Designing a minibinder against NirD

An isoleucine on a strand offers a hydrophobic foothold among the charged side chains and tyrosines of this site. It belongs to the target, the nitrite reductase small subunit NirD from Paenibacillus. Every structure and binding effect described here is predicted by computation, and none is measured at the bench.

Target sequence: MENKTVLATDSIRYVTVGRLDDFLVRIGRTIEVEGKVIAFFRASDDRLFAVDDRNPHRKGGPLSEGIVSGHDLYDPLYDTKISLETGQVYEPDSGSVRTYPVRVEGSEVLVGLPISE

Starting minibinder, 93 residues: DDITPEQRAALVKAMKRMVKVNKEYSLDQIEKINKKNGSKLKKKDVEKLAEASMKKIEKFKKGELSYDDAVKAARKLRKAARKLDEYLDALLQ

Predicted structure:
Amino acid sequence: MENKTVLATDSIRYVTVGRLDDFLVRIGRTIEVEGKVIAFFRASDDRLFAVDDRNPHRKGGPLSEGIVSGHDLYDPLYDTKISLETGQVYEPDSGSVRTYPVRVEGSEVLVGLPISE
Amino acid sequence: DDITPEQRAALVKAMKRMVKVNKEYSLDQIEKINKKNGSKLKKKDVEKLAEASMKKIEKFKKGELSYDDAVKAARKLRKAARKLDEYLDALLQ
């Protein structure tokens, strides 16, 4: 029986999702990680963000094809502005999207997932 | 700007997709509105706006327009689609 290497603190485990060069600045990328469909974004200051790839708009839709500006995302279908830092939707819209922490270790990008219970 | 040729190509593709998706959505919403209350909203206004947006995105592709201005152009159809969506929702209440 082998112990799994844990890359994170007590409540979060980090999983490799790709190489840094695969994440183009301003270009969203959707990756399925352990059954979760997660959209990743690289901002112009090279910060990486991860959110559920599920538009909080009542009509739904993806987020990964949205337009990045600063640390914000304009969704690809509606006039919805979302903070990539917090997952909160800016007024006049409402809602939120779940965010995940992102790490870069060497040339690898990792996403923090809650430890399964 | 600091946009590499690879990034520029990918951004152009994303912006064009946003224009195409919102054009198709807006045309569909116009059809629904016209059917619902007999309005005669004109699809050509959406088509003209999409054409104008595509021309600006081509300028960005050539390095002749800033990223921010190209984003504004790609977003114009989204703003129009939002207004149509709100109008249709009001009709269905």

The binder meets NirD with helices 1 and 3, whose M18 and V71 both rest on that isoleucine, target I67. Binder arginines pair with target E65, D79 and D93, and binder aspartates with target R58 and K59. Residues belong to the binder unless assigned to the target or NirD. Each variant is made from, and compared with, the working design, meaning the best so far.

1. Problem: What happens when helix 3 receives Y67->M and R75->E? Solution: The variant ranks worse, and the starting design stays. Y67 lies against target R26 and hydrogen-bonds to the backbone of target V68, while R75 touches target Y74 and forms a salt bridge with target D79. Methionine lacks the hydroxyl and glutamate reverses the charge, so either could be responsible. The variant cannot be placed reliably on NirD.

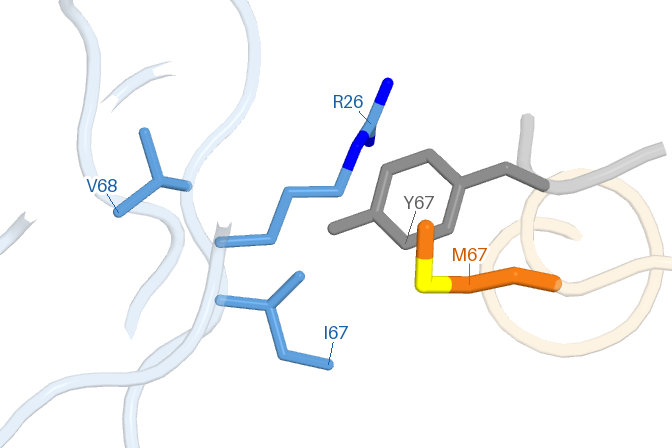
Y67->M beside target R26, I67 and V68, with the old side chain gray, the new one orange and target residues blue. Only one of the repeated predictions is pictured each time, with dashes for its possible hydrogen bonds; the text counts only contacts that most of the models share.

2. Problem: Does Q7->E, early in helix 1, make a difference? Solution: Predicted binding is essentially unchanged, and the edit is not kept. Glutamine only grazes target V25, whereas glutamate rests on it and hydrogen-bonds to its backbone. D2 also gains a salt bridge with target R26 and E6 meets target L24, but D85 loses its bridge to target K59. The gains and the loss may cancel.

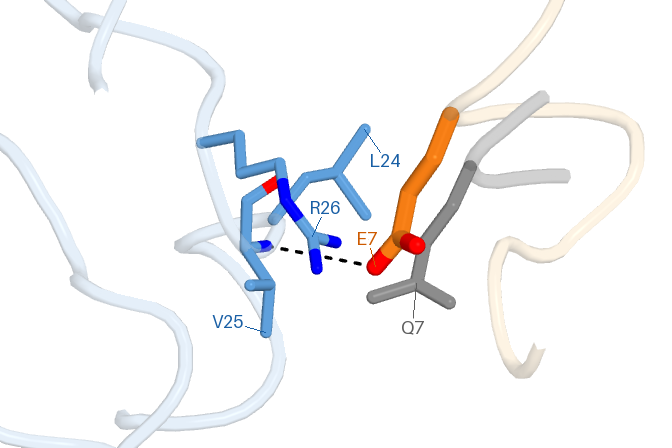
Q7->E with target L24, V25 and R26.

3. Problem: How does the binder fare with R17->S in helix 1 and D85->F in helix 3? Solution: The pair is predicted to impair binding and is dropped. R17 forms a salt bridge with target E65, and D85 with target K59. The new complex is too uncertain to inspect, but neither serine nor phenylalanine carries a charge, so losing those pairings is a plausible cause.

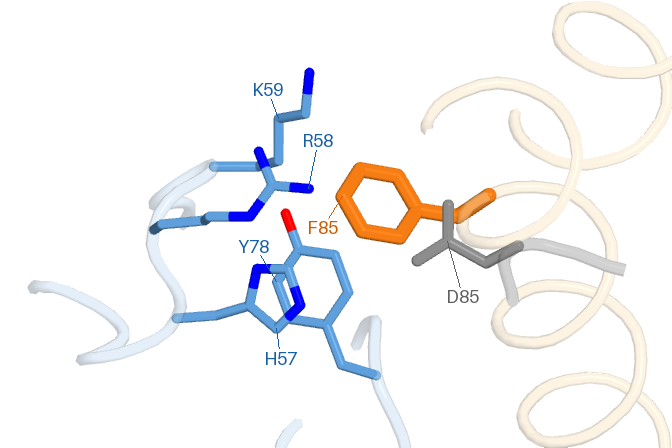
D85->F with target H57, R58, K59 and Y78.

4. Problem: What does R75->E do by itself? Solution: It is computed to be unfavorable, so arginine stays. No dependable arrangement emerges for this variant, but the edit puts an acid where arginine lies along target Y74 and pairs with target D79. Attraction probably turns to repulsion. This edit therefore needs no help from Y67->M to lower the ranking.

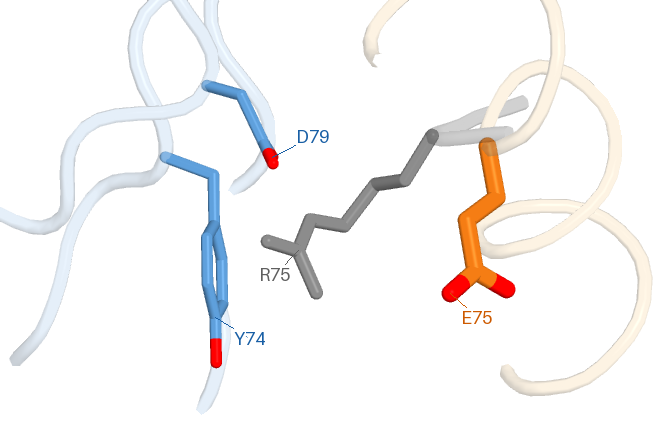
R75->E with target Y74 and D79.

5. Problem: What follows from R78->M in helix 3? Solution: The edit is predicted to improve binding and enters the working design. Arginine forms a salt bridge with target D79, hydrogen-bonds to the backbone of target Y74, D75 and Y78, and touches target L77. Methionine instead settles against target I67, P76 and D79. Elsewhere, Y25 and R82 gain contact with target Y78, while Y67 loses its hydrogen bond to target V68. A flexible nonpolar chain may suit this partly hydrophobic spot because burying a charge is costly, even when it finds partners.

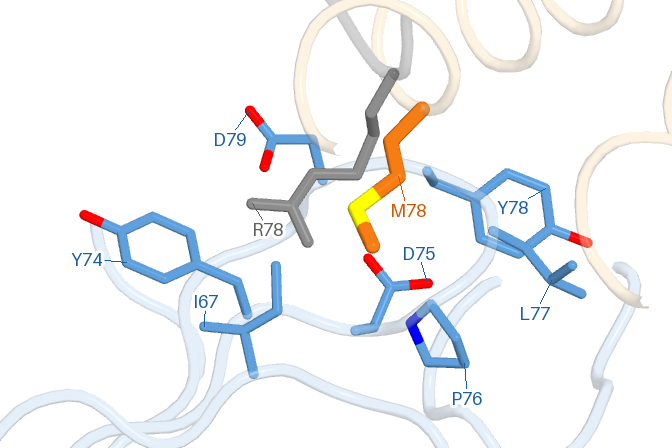
R78->M with target I67 and the stretch from Y74 to D79.

6. Problem: Suppose helix 1 takes A10->S and R17->Y. What results? Solution: The variant ranks far worse and is discarded. A10 sits at the fringe of target L24 and I27, and R17 pairs with target E65. Serine brings polarity to a greasy patch, and tyrosine cannot make the salt bridge. With no trustworthy model of the complex, both explanations remain inferences.

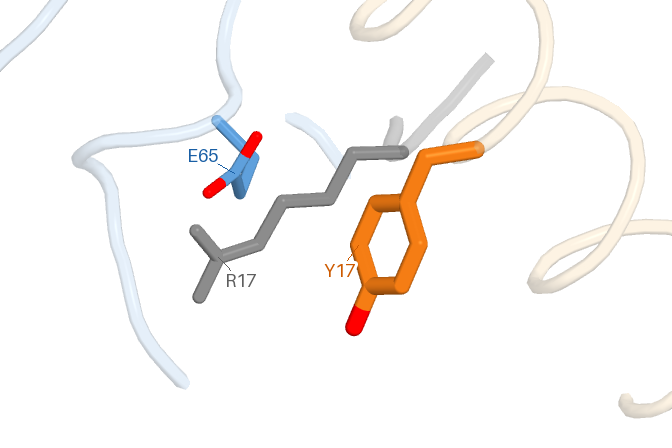
R17->Y with target E65.

7. Problem: How do V71->I and R75->E, a turn apart on helix 3, act together? Solution: They are predicted to diminish binding sharply, and neither is kept. V71 rests on target I67, and R75 bridges to target D79. The new contacts cannot be established. The charge reversal is already suspect from variant 4, so this says little about isoleucine itself.

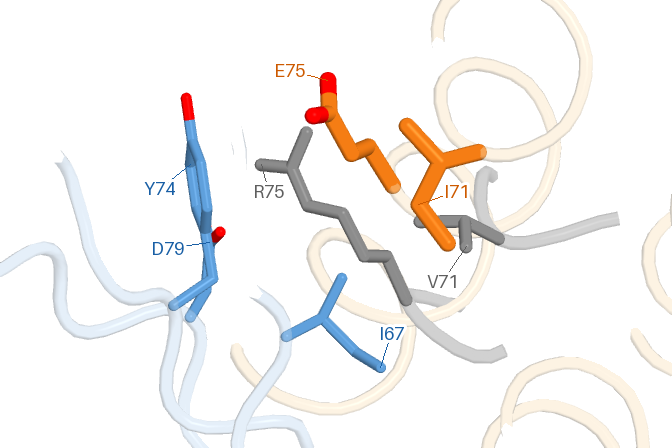
V71->I and R75->E with target I67, Y74 and D79.

8. Problem: What comes of D1->S at the N-terminus with V21->R in helix 1? Solution: This variant ranks better, and both edits carry forward. Position 1 has no lasting contact with NirD in either form. Valine hardly reaches target E65 and L77, but the longer arginine lies against target E65 and forms a salt bridge with it. That pairing is the likelier explanation, although the edits are not tested separately.

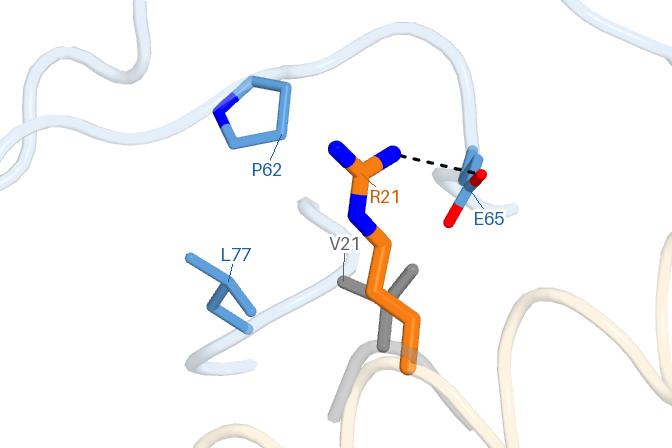
V21->R with target P62, E65 and L77.

9. Problem: What is the effect of R82->I and D85->Q, farther along helix 3? Solution: The combination is computed to be strongly unfavorable and is set aside. R82 touches target Y78 and pairs with target D93. D85 bridges to target R58 and K59, hydrogen-bonds to target H57 and also touches target Y78. The variant finds no convincing position on NirD, perhaps because both replacements remove charges that complement the target.

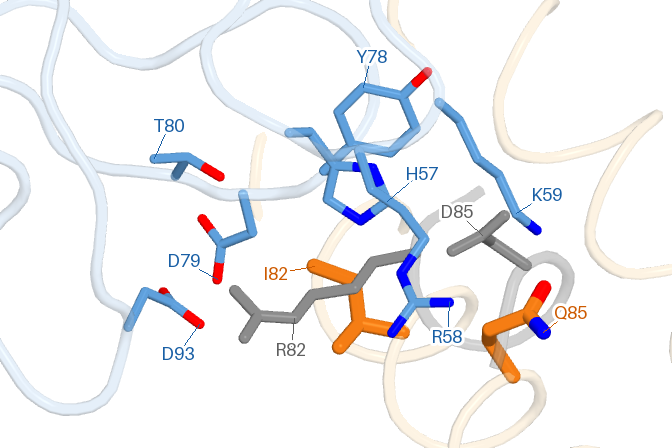
R82->I and D85->Q with target H57, R58, K59, Y78 and D93.

10. Problem: And if the edits are R82->D and D89->Q? Solution: Predicted binding is greatly impaired, so the working design stands. R82 pairs with target D93, and D89, late in helix 3, with target R58 and K59. Aspartate at 82 would face another acid, while glutamine at 89 offers the basic loop no charge. These are inferences, since the variant's placement is unresolved.

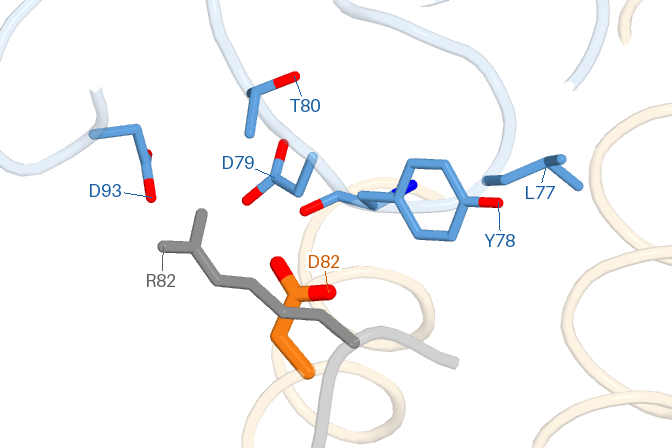
R82->D with target Y78, D79, T80 and D93.

11. Problem: Does A14->L in helix 1 change the ranking? Solution: The variant ranks about the same and is not adopted. Alanine already touches target I27. Leucine keeps that contact and extends to target E65, while E6 gains contact with target L24. The added contacts bring no evident benefit here.

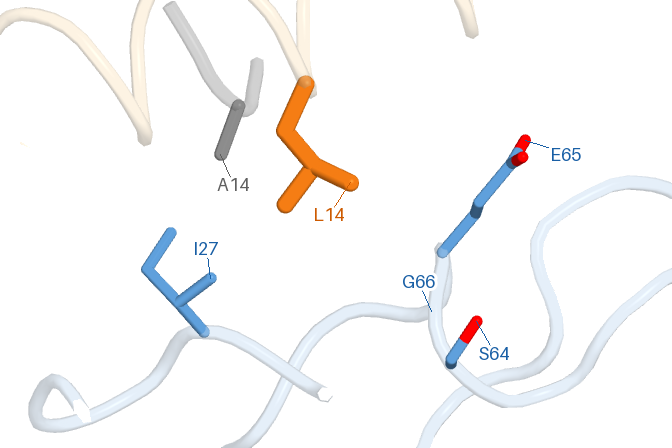
A14->L with target I27, S64, E65 and G66.

12. Problem: What if Q7->E and A14->L are combined with A74->V in helix 3? Solution: The trio is predicted to boost binding, and all three join the working design. E7 keeps the hydrogen bond that Q7 now makes to the backbone of target V25, and adds contact with target L24 and V25. Position 14 shifts from target I27 to target E65. V74 sits against target I67, which alanine scarcely reaches. Other contacts rearrange, with M18 gaining target P76 and Y25 losing target Y78, for example. Since the first two edits are each neutral alone, valine may supply the gain, though it could require the combination.

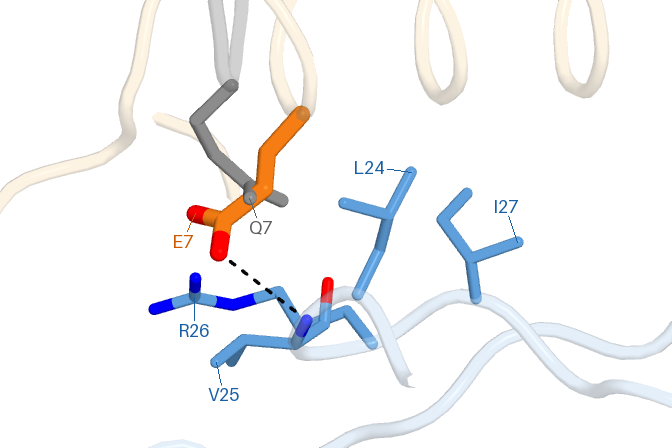
Q7->E with target L24, V25, R26 and I27.

13. Problem: Where do E6->V in helix 1 and Y67->E and D89->Q in helix 3 lead? Solution: The result ranks worse, and none is retained. Valine preserves the contact with target L24. E67 gains a salt bridge with target R26 but lacks tyrosine's hydrogen bond to the backbone of target V68. Q89 merely brushes target K59, where aspartate forms a salt bridge, and L11 loses touch with target R26. The new charge pair apparently fails to cover these losses.

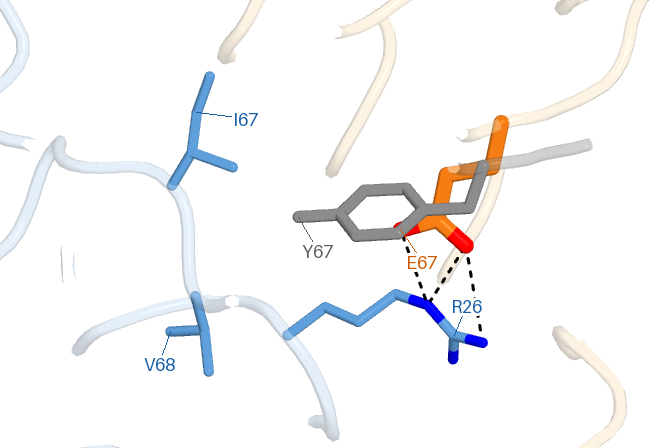
Y67->E with target R26, I67 and V68.

14. Problem: How does the working design respond to E6->P, Y67->H and D85->E? Solution: The set is computed to be highly unfavorable and is rejected. P6 and H67 retain only glancing contact with target L24 and R26, respectively, and the bond to target V68 disappears. E85 hydrogen-bonds to target H57, giving up aspartate's salt bridge to target K59 and hydrogen bond to target Y78. M78 and R82 also lose contacts. Keeping the charge at 85 does not guarantee the same partners, though any of the edits may contribute.

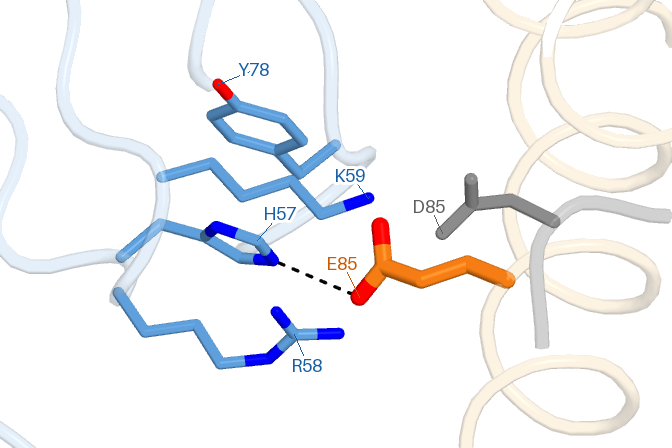
D85->E with target H57, R58, K59 and Y78.

15. Problem: What do E6->G and L14->V in helix 1 bring? Solution: They are predicted to diminish binding, so E6 and L14 remain. Glycine gives up the contact with target L24. Leucine rests on target E65, whereas valine only skims target I27, E65 and G66. Shorter reach may explain the result, as may the weaker tendency of both new residues to form helices.

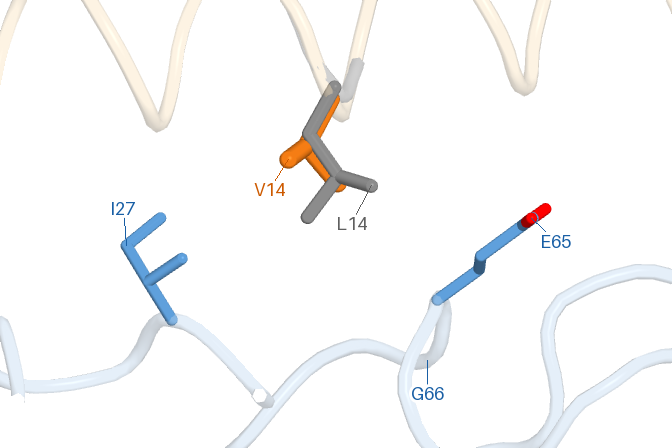
L14->V with target I27, E65 and G66.

16. Problem: What should we expect from S1->D with Y67->F? Solution: This pair ranks worse and is left behind. Position 1 still has no steady partner. Phenylalanine contacts target R26 and I67 but has no hydroxyl for the backbone of target V68. N22 and R82 lose backbone hydrogen bonds to target P76 and Y78, respectively, while K79 and R82 gain interactions with target D79. The missing hydroxyl is a reasonable suspect, although the variant also undoes an earlier accepted edit.

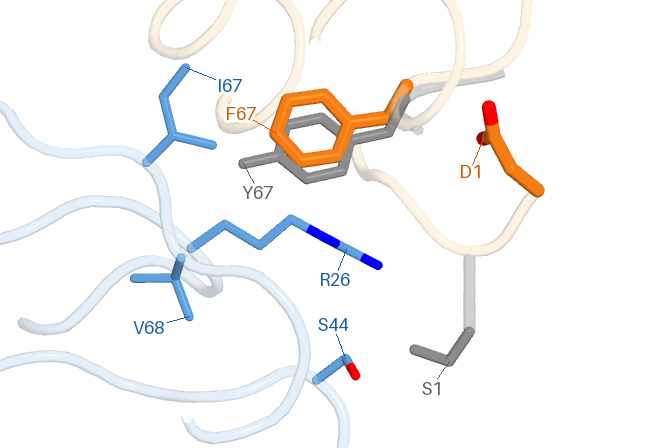
Y67->F and S1->D, with target R26, S44, I67 and V68.

17. Problem: How about L14->I in helix 1 with E86->I in helix 3? Solution: These edits are predicted to impair binding and are not carried forward. I14 leans on target I27 instead of target E65, and I86 loses glutamate's faint contact with target Y78. M78 parts from target P76 and R82 loses its hydrogen bond to target Y78, while N22, Y25 and K79 gain contacts. Such mixed changes identify no single cause.

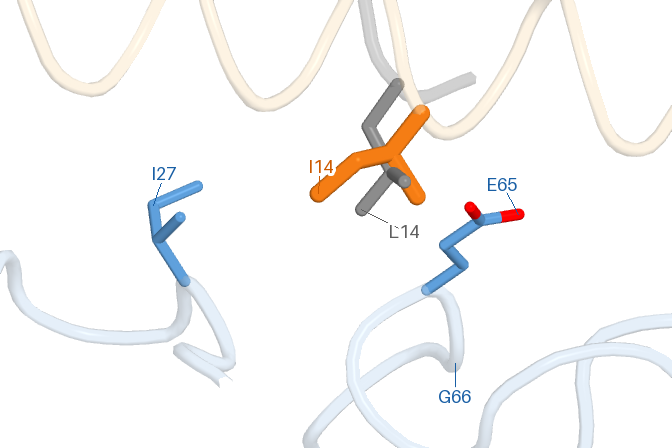
L14->I with target I27, E65 and G66.

18. Problem: What happens with M18->I and Y25->R in helix 1? Solution: The pair is computed to be favorable, and both edits are kept. Isoleucine holds methionine's contacts with target I67 and P76 but not target G66. Y25 has no steady partner by now, whereas arginine lies along target L77 and hydrogen-bonds to its backbone. R75 and K79 gain contact with target D79, and D85 loses some with target K59. The new hydrogen bond may help, but neither edit is tested alone.

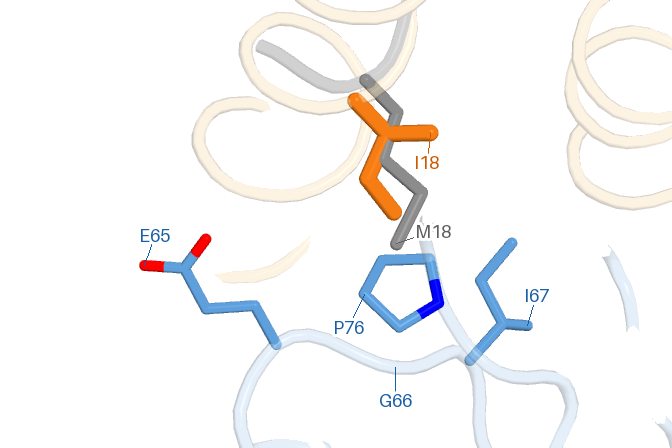
M18->I with target E65, G66, I67 and P76.

Variant 18 is the best design overall. It ranks far better than the start, with a confidently predicted interface, and carries D1->S, Q7->E, A14->L, M18->I, V21->R, Y25->R, A74->V and R78->M.

Final sequence: SDITPEERAALVKLMKRIVKRNKERSLDQIEKINKKNGSKLKKKDVEKLAEASMKKIEKFKKGELSYDDAVKAVRKLMKAARKLDEYLDALLQ

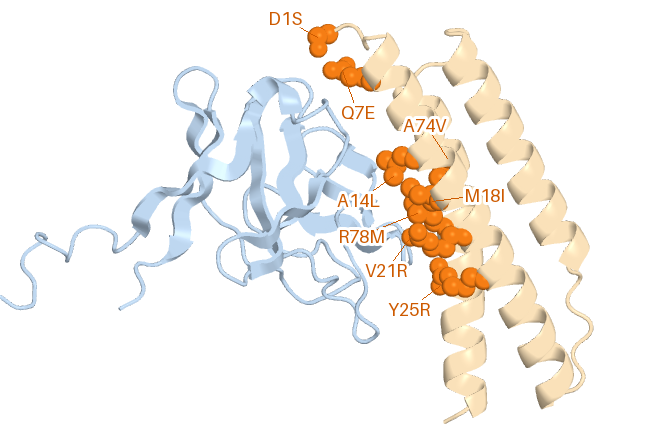
The whole final complex, with NirD pale blue, the binder pale orange and side chains that differ from the start as orange spheres.

What, then, does NirD want from a binder? The predictions favor a nonpolar center, with I18, V71, V74 and M78 covering target I67 and P76. Methionine in place of arginine at 78 is the only gain traced to a single edit. Nearby, A10 and L11 cover target I27, and L14 reaches target E65.

Around that center, the predictions favor complementary charges: arginines at 17 and 21 for target E65, at 75 for target D79 and at 82 for target D93, with aspartates at 85 and 89 for the loop bearing target R58 and K59. The preferred design also offers hydrogen bond donors to NirD's backbone, from Y67 to target V68, N22 to target P76 and R25 to target L77.

The clearest thing to avoid is glutamate at 75. Variants that remove or reverse the charge at 17, 82, 85 or 89, lengthen D85, replace Y67 or E6, or put valine or isoleucine at 14 also have poorer predicted binding, though that evidence comes from combined edits.